Reading the interface between a minibinder and a DsbA family protein

The surface this binder covers runs from a partly charged helix, across a cluster of loops, to a patch with an exposed phenylalanine. It belongs to a DsbA family protein from Acetobacteraceae. All structures and binding outcomes here are computed, not measured.

Target sequence: MPMNRRHLMLGAGSVALAGTGLITPAMAQAADPRMADRAVGKADAKVTVIEYFSLTCPHCAAFHRTTYPQVKKELIDTGKIRFVFRDFPLDQLALAGAMVARALPADRYEGFVGVLLGSQDRWAFNRNVNNMEEIAKLAALAGMSRPDFEKTIGDDGLRRAILEGRLKAEQTDKVDATPTFLFNGNKQSGELSYDRFAELVAKAGG

Starting binder, 69 residues: QSIVDFMDFFSSQGFEPETPEEAREVIAEFRRRFPDADVDPATLRRYGRMQVRFRQDPEYRERRRRLGQ

Binder helix 1 lies along target R159 to L167, helix 3 meets the loops carrying target L90 and D176, and helix 4 covers target D121 and F125. Mutations are always in the binder. Each trial builds on, and is compared with, the best design so far, called the reference.

In silico, E18A+R64F+L67I should sharply lower affinity. No reliable pose emerges, so the new contacts are unknown. Loop residue E18 has no stable contact to lose, whereas R64 and L67 in helix 4 both rest on target F125. That makes helix 4 the likelier source of trouble, and the starting design remains the reference.

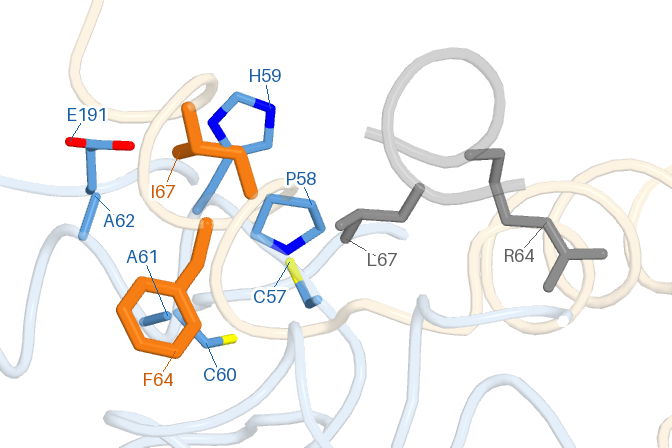
L67I and R64F, overlaid on the earlier pose, with target C57 to A62 and E191; old side chains are gray, new ones orange and target residues blue. In every panel, a dashed line is a polar contact in that particular model; only those that persist from model to model count as bonds in the text.

The predicted outcome of Q1N+D8V+S12A is a more stable complex. In helix 1, D8 trades salt bridges with target R159 and R160 for a valine that grazes R160 and L163. N1 brushes the same target helix, and position 12 still makes no lasting contact. Binder R55 gains a hydrogen bond to the target L90 backbone. Exposed salt bridges often contribute little, which may explain why these are dispensable. This becomes the reference.

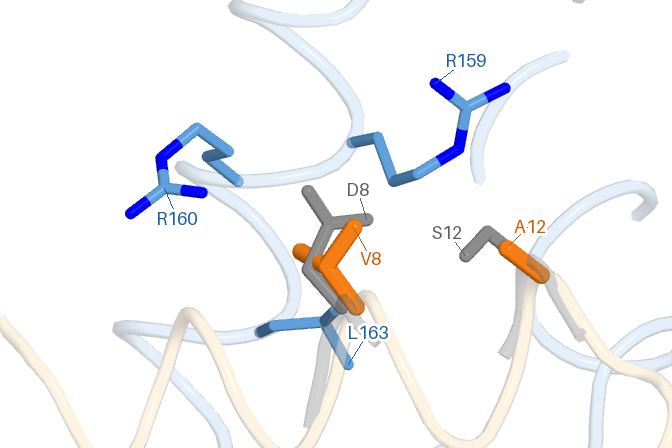
D8V and S12A with target R159, R160 and L163.

With N1A+Q51M+R64S, the binder's modelled hold loosens greatly. Q51 in helix 3 hydrogen-bonds to both the target L90 backbone and R166, while methionine merely packs against L90. Serine at 64 hardly reaches target F125, and A1 loses a faint contact. Either of the first two losses could account for the drop.

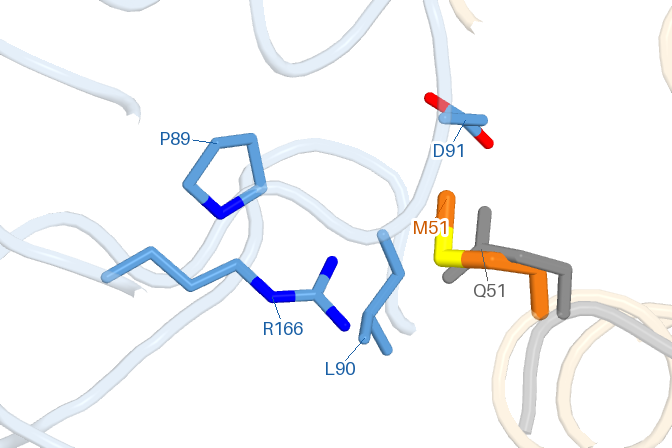
Q51M, with the old binder overlaid on the new pose, beside target P89, L90, D91 and R166.

R63L+R64D should reduce affinity substantially in silico. Leucine at 63 packs against target P58 and F125 but gives up arginine's hydrogen bond to Q120 and salt bridge to D121. D64 turns a like-charge encounter with target R127 into a salt bridge, yet leaves F125. Binder R55 and R66 also lose polar contacts. Fixing the apparent charge clash evidently cannot pay for all this.

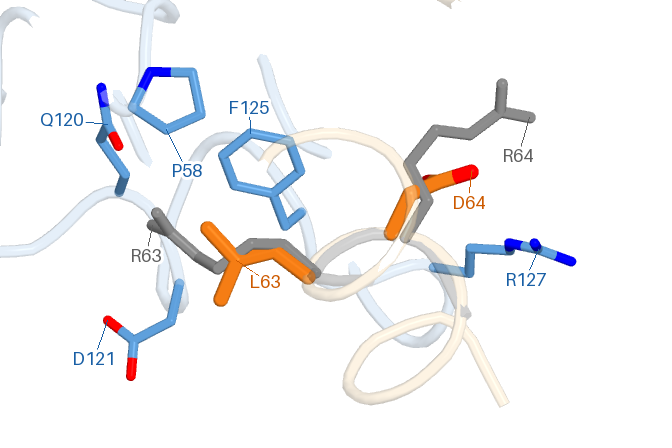
R63L and R64D with target P58, Q120, D121, F125 and R127.

For V4E+Q51R, the computed outcome is a strongly destabilized complex, with no dependable pose. V4 in helix 1 packs against target R160 and E164, so glutamate would land near another acid. Arginine at 51 would likewise face target R166. Repulsion is plausible at both sites, but neither is tested alone.

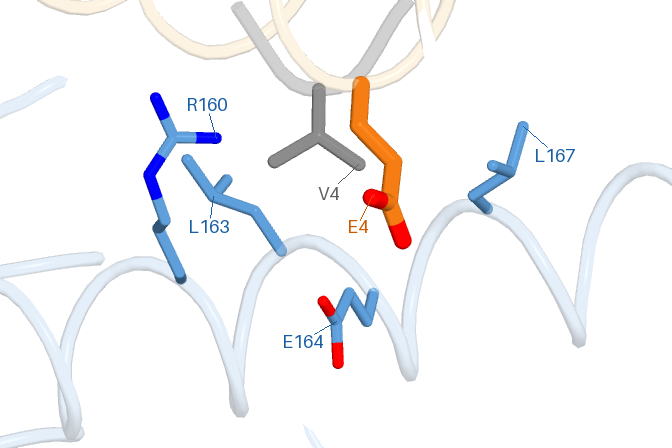
V4E with target R160, L163, E164 and L167.

With S11L+L67Y, the predicted hold tightens. S11 only skims target Q92 and L95, whereas leucine packs against D91, and binder A12 gains a backbone hydrogen bond to Q92. Tyrosine at 67 keeps leucine's packing on target D121 and F125 and its backbone bond to R127, then adds a hydrogen bond to D121. A ring with a polar tip seems well matched to this mixed patch, although binder R66 loses its salt bridge there. Both mutations enter the reference.

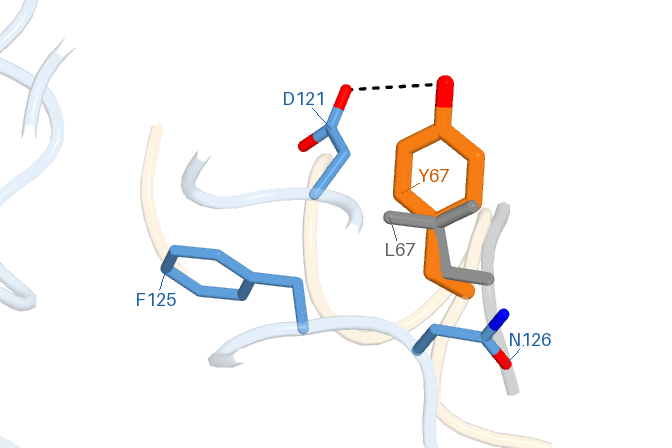
L67Y with target D121, F125 and N126.

In silico, G14I+E59A+R63M should weaken binding. Methionine at 63 packs against target P58, D121 and F125 but cannot reproduce arginine's polar bonds. A59 still touches target P58 and adds H59, while loop position 14 loses its light contact with Q92. Hydrogen bonds from binder A12, R55 and Y67 vanish too, so the cost may be spread out.

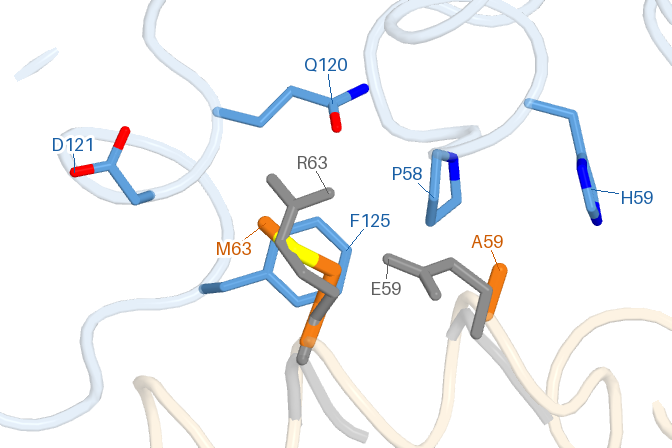
R63M and E59A, with the old binder overlaid on the new pose, beside target P58, H59, Q120, D121 and F125.

The modelled outcome of N1E+F54S+R63L is a far less stable complex. F54 in helix 3 covers target C57 and L90, while serine scarcely reaches L90. L63 again forfeits the bonds to target Q120 and D121, and E1 only brushes R160. The whole binder shifts, probably because two separate supports go at once.

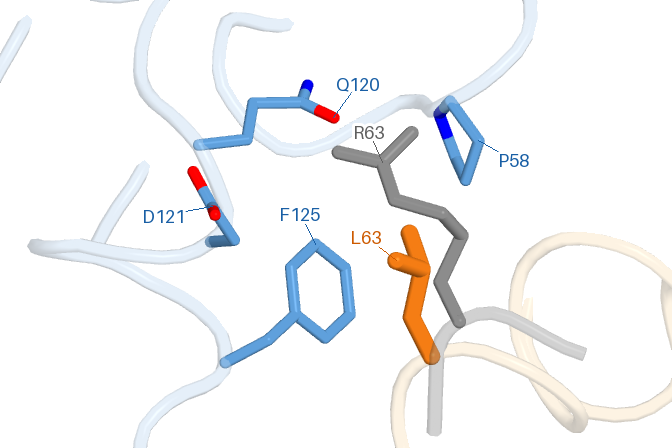
R63L with target P58, Q120, D121 and F125.

With Q13N+E16K+R53Y, the hold is expected to loosen considerably. None of the new residues keeps a stable contact. Q13 had only grazed target Q92, and removing E16 from beside acidic target D91 looks harmless. The clearer losses are in helix 3, where the hydrogen bonds from R53 to the target D176 backbone and from R55 to the L90 backbone both disappear.

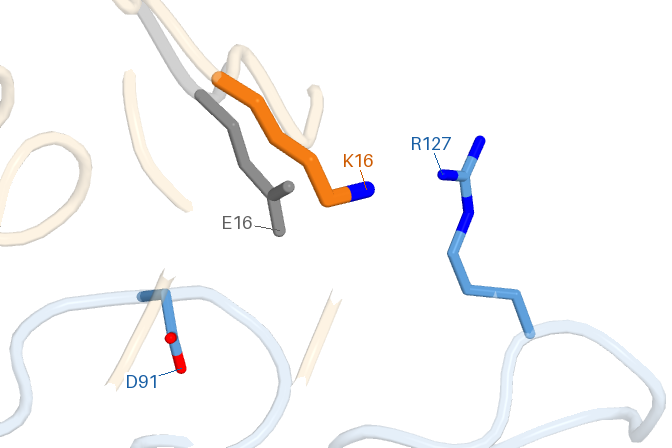
E16K with target D91 and R127.

In silico, Y47F+M50I+F54Y should raise affinity. All three sit in helix 3. F47 sheds a hydrogen bond to target R166 but still packs there, and I50 keeps methionine's contacts with F88, E170 and D176. Y54 retains the packing on target C57 and L90 while adding hydrogen bonds to D91 and to both the side chain and backbone of T56. Binder R46 also bonds to the target K174 backbone. The new hydroxyl is an attractive explanation, though it is not isolated. The trio joins the reference.

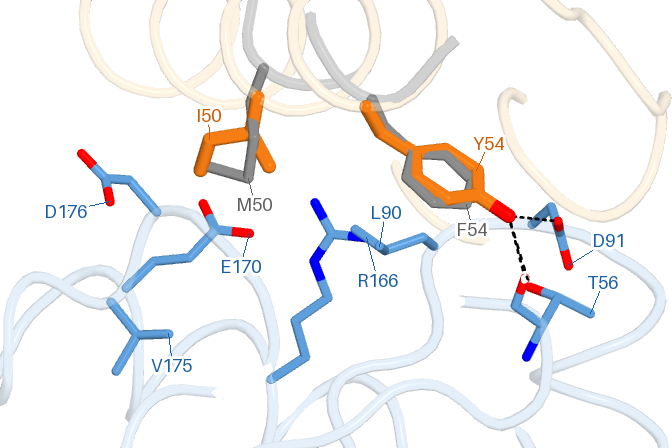
F54Y and M50I with target T56, L90, D91, R166, E170, V175 and D176.

The predicted result of I50Y+R63W+R64F is severe destabilization. Tyrosine at 50 loses contact with target F88. W63 packs against target P58, D121 and F125 without arginine's polar bonds, and F64 rests on F125 and R127. Binder R46, R55 and Y67 lose hydrogen bonds as well. Added aromatic surface appears a poor substitute for specific pairing.

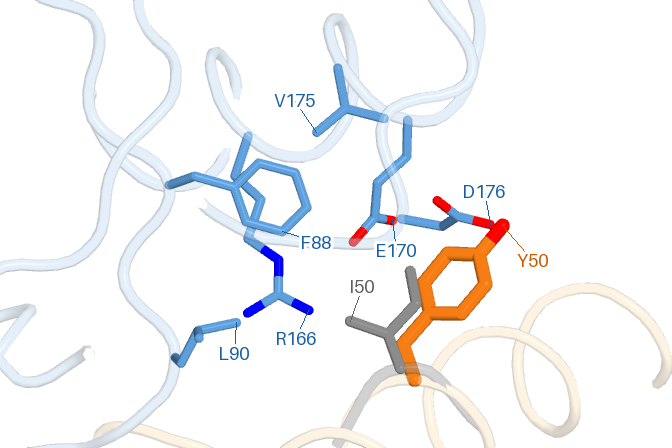
I50Y with target F88, L90, R166, E170, V175 and D176.

With V4I+E29R, the modelled hold is essentially unchanged. Isoleucine extends valine's packing on target R160 and E164 to L163 and L167, without evident benefit. Position 29, in helix 2, stays off the interface. The reference keeps V4 and E29.

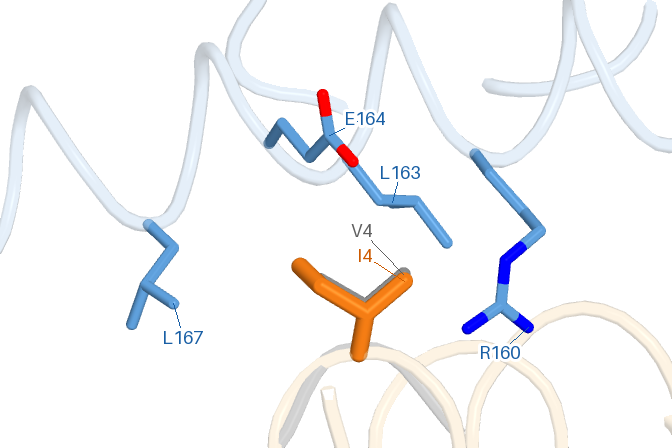
V4I with target R160, L163, E164 and L167.

In silico, V4I+T43D should make little difference to affinity. I4 packs as before, and D43 in helix 3 turns a slight touch of target Q171 into a hydrogen bond. Meanwhile, binder R46 swaps its bond to the target K174 backbone for packing on E170, so gains and losses may cancel. The reference stands.

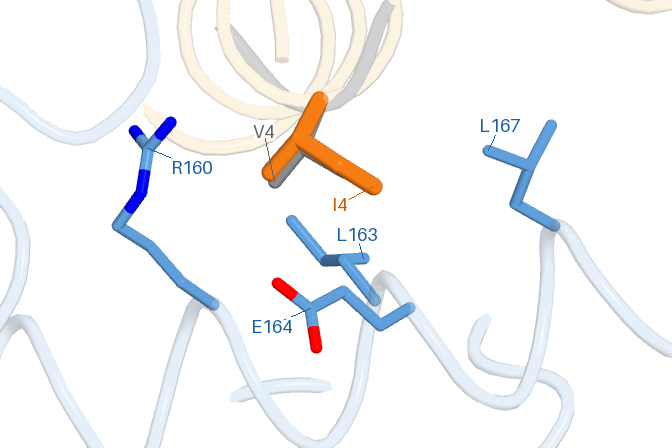
V4I beside target R160, L163, E164 and L167.

The computed outcome of I3M+E59A is a complex about as stable as the reference, which is retained. Position 3 still lies on target L167, and position 59 on P58. The acid at 59 seems unnecessary, pointing to G14I or R63M as the cause of the earlier decline with E59A.

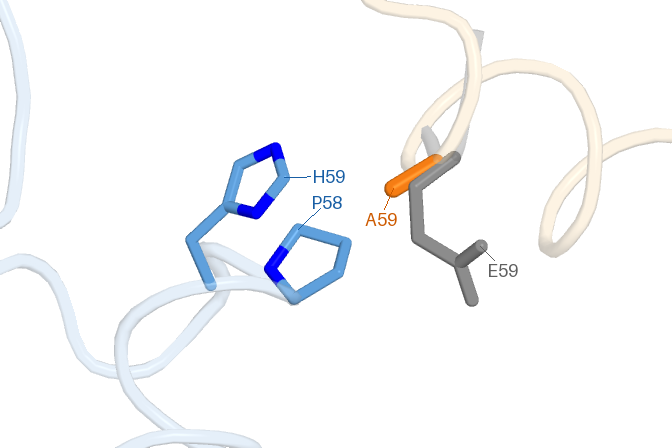
E59A with target P58 and H59.

With V4I+R55F, the expected hold stays about the same, so neither is adopted. I4 again spreads along the target helix. F55 gives up the hydrogen bond to the target L90 backbone and just skims L90 and D91. That bond disappears in several weaker variants, but its loss alone probably does not explain them.

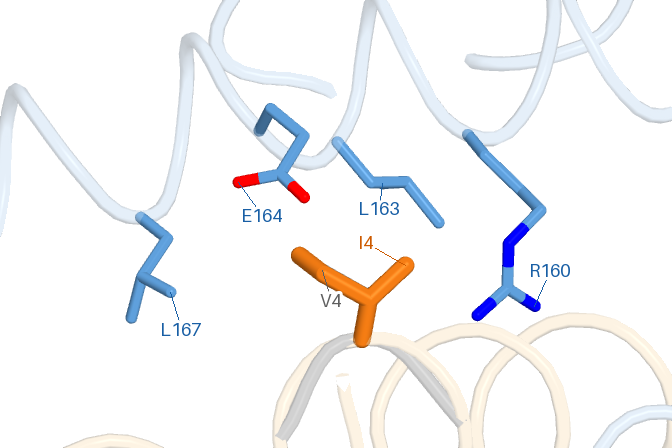
V4I, with the old binder overlaid on the new pose, beside target R160, L163, E164 and L167.

In silico, D5Q+L11W+I50H should lower affinity steeply. Q5 loses aspartate's salt bridge to target R160. W11 reaches beyond target D91 to L90, Q92, L95 and L163, while binder M7 and V8 lose some packing. H50 leaves target E170 but hydrogen-bonds to R166 and the D176 backbone. The contacts alone do not explain so large a drop, though crowding by tryptophan or burial of histidine could contribute.

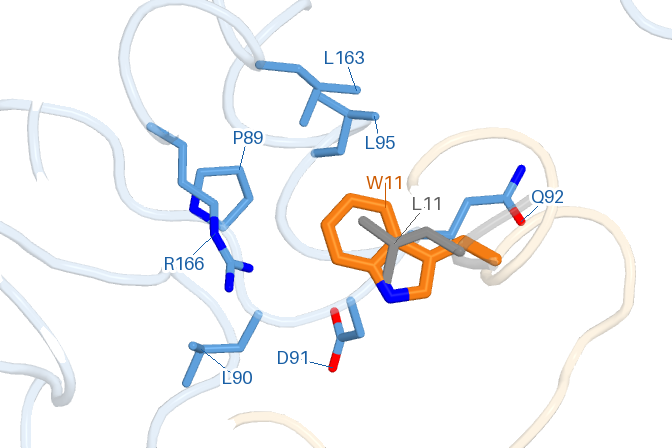
L11W, with the old binder overlaid on the new pose, beside target P89 to Q92, L95, L163 and R166.

The best design carries Q1N+D8V+S11L+S12A+Y47F+M50I+F54Y+L67Y. It has a confidently modelled interface and is predicted to bind far better than the start.

Final binder: NSIVDFMVFFLAQGFEPETPEEAREVIAEFRRRFPDADVDPATLRRFGRIQVRYRQDPEYRERRRRYGQ

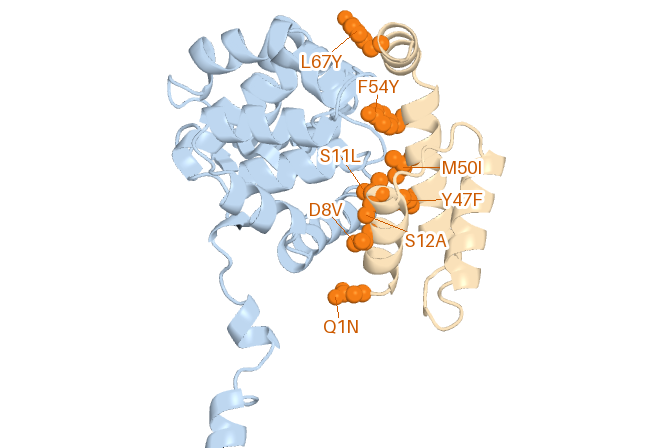
The final complex, with the target pale blue, the binder pale orange and side chains that differ from the start as orange spheres.

Because mutations come in groups, the preferences at single positions are inferences. Along the target helix, the predictions favor nonpolar side chains at binder 3, 4, 7 and 8, with D5 paired to target R160 and leucine at 11 against D91. At the central loops, they favor aliphatic packing at binder 50 against target F88, Q51 bridging target L90 and R166, R53 beside target D176, and a tyrosine at 54 that both packs and hydrogen-bonds. Around target D121 and F125, they favor binder R63, R64 and Y67.

Binder positions 29, 43, 55 and 59 look more forgiving. The changes to avoid, judging by the predictions, are nonpolar replacements for R63, replacing Q51 or R64, shrinking 54, rings at 50, tryptophan at 11 and an acid at 4.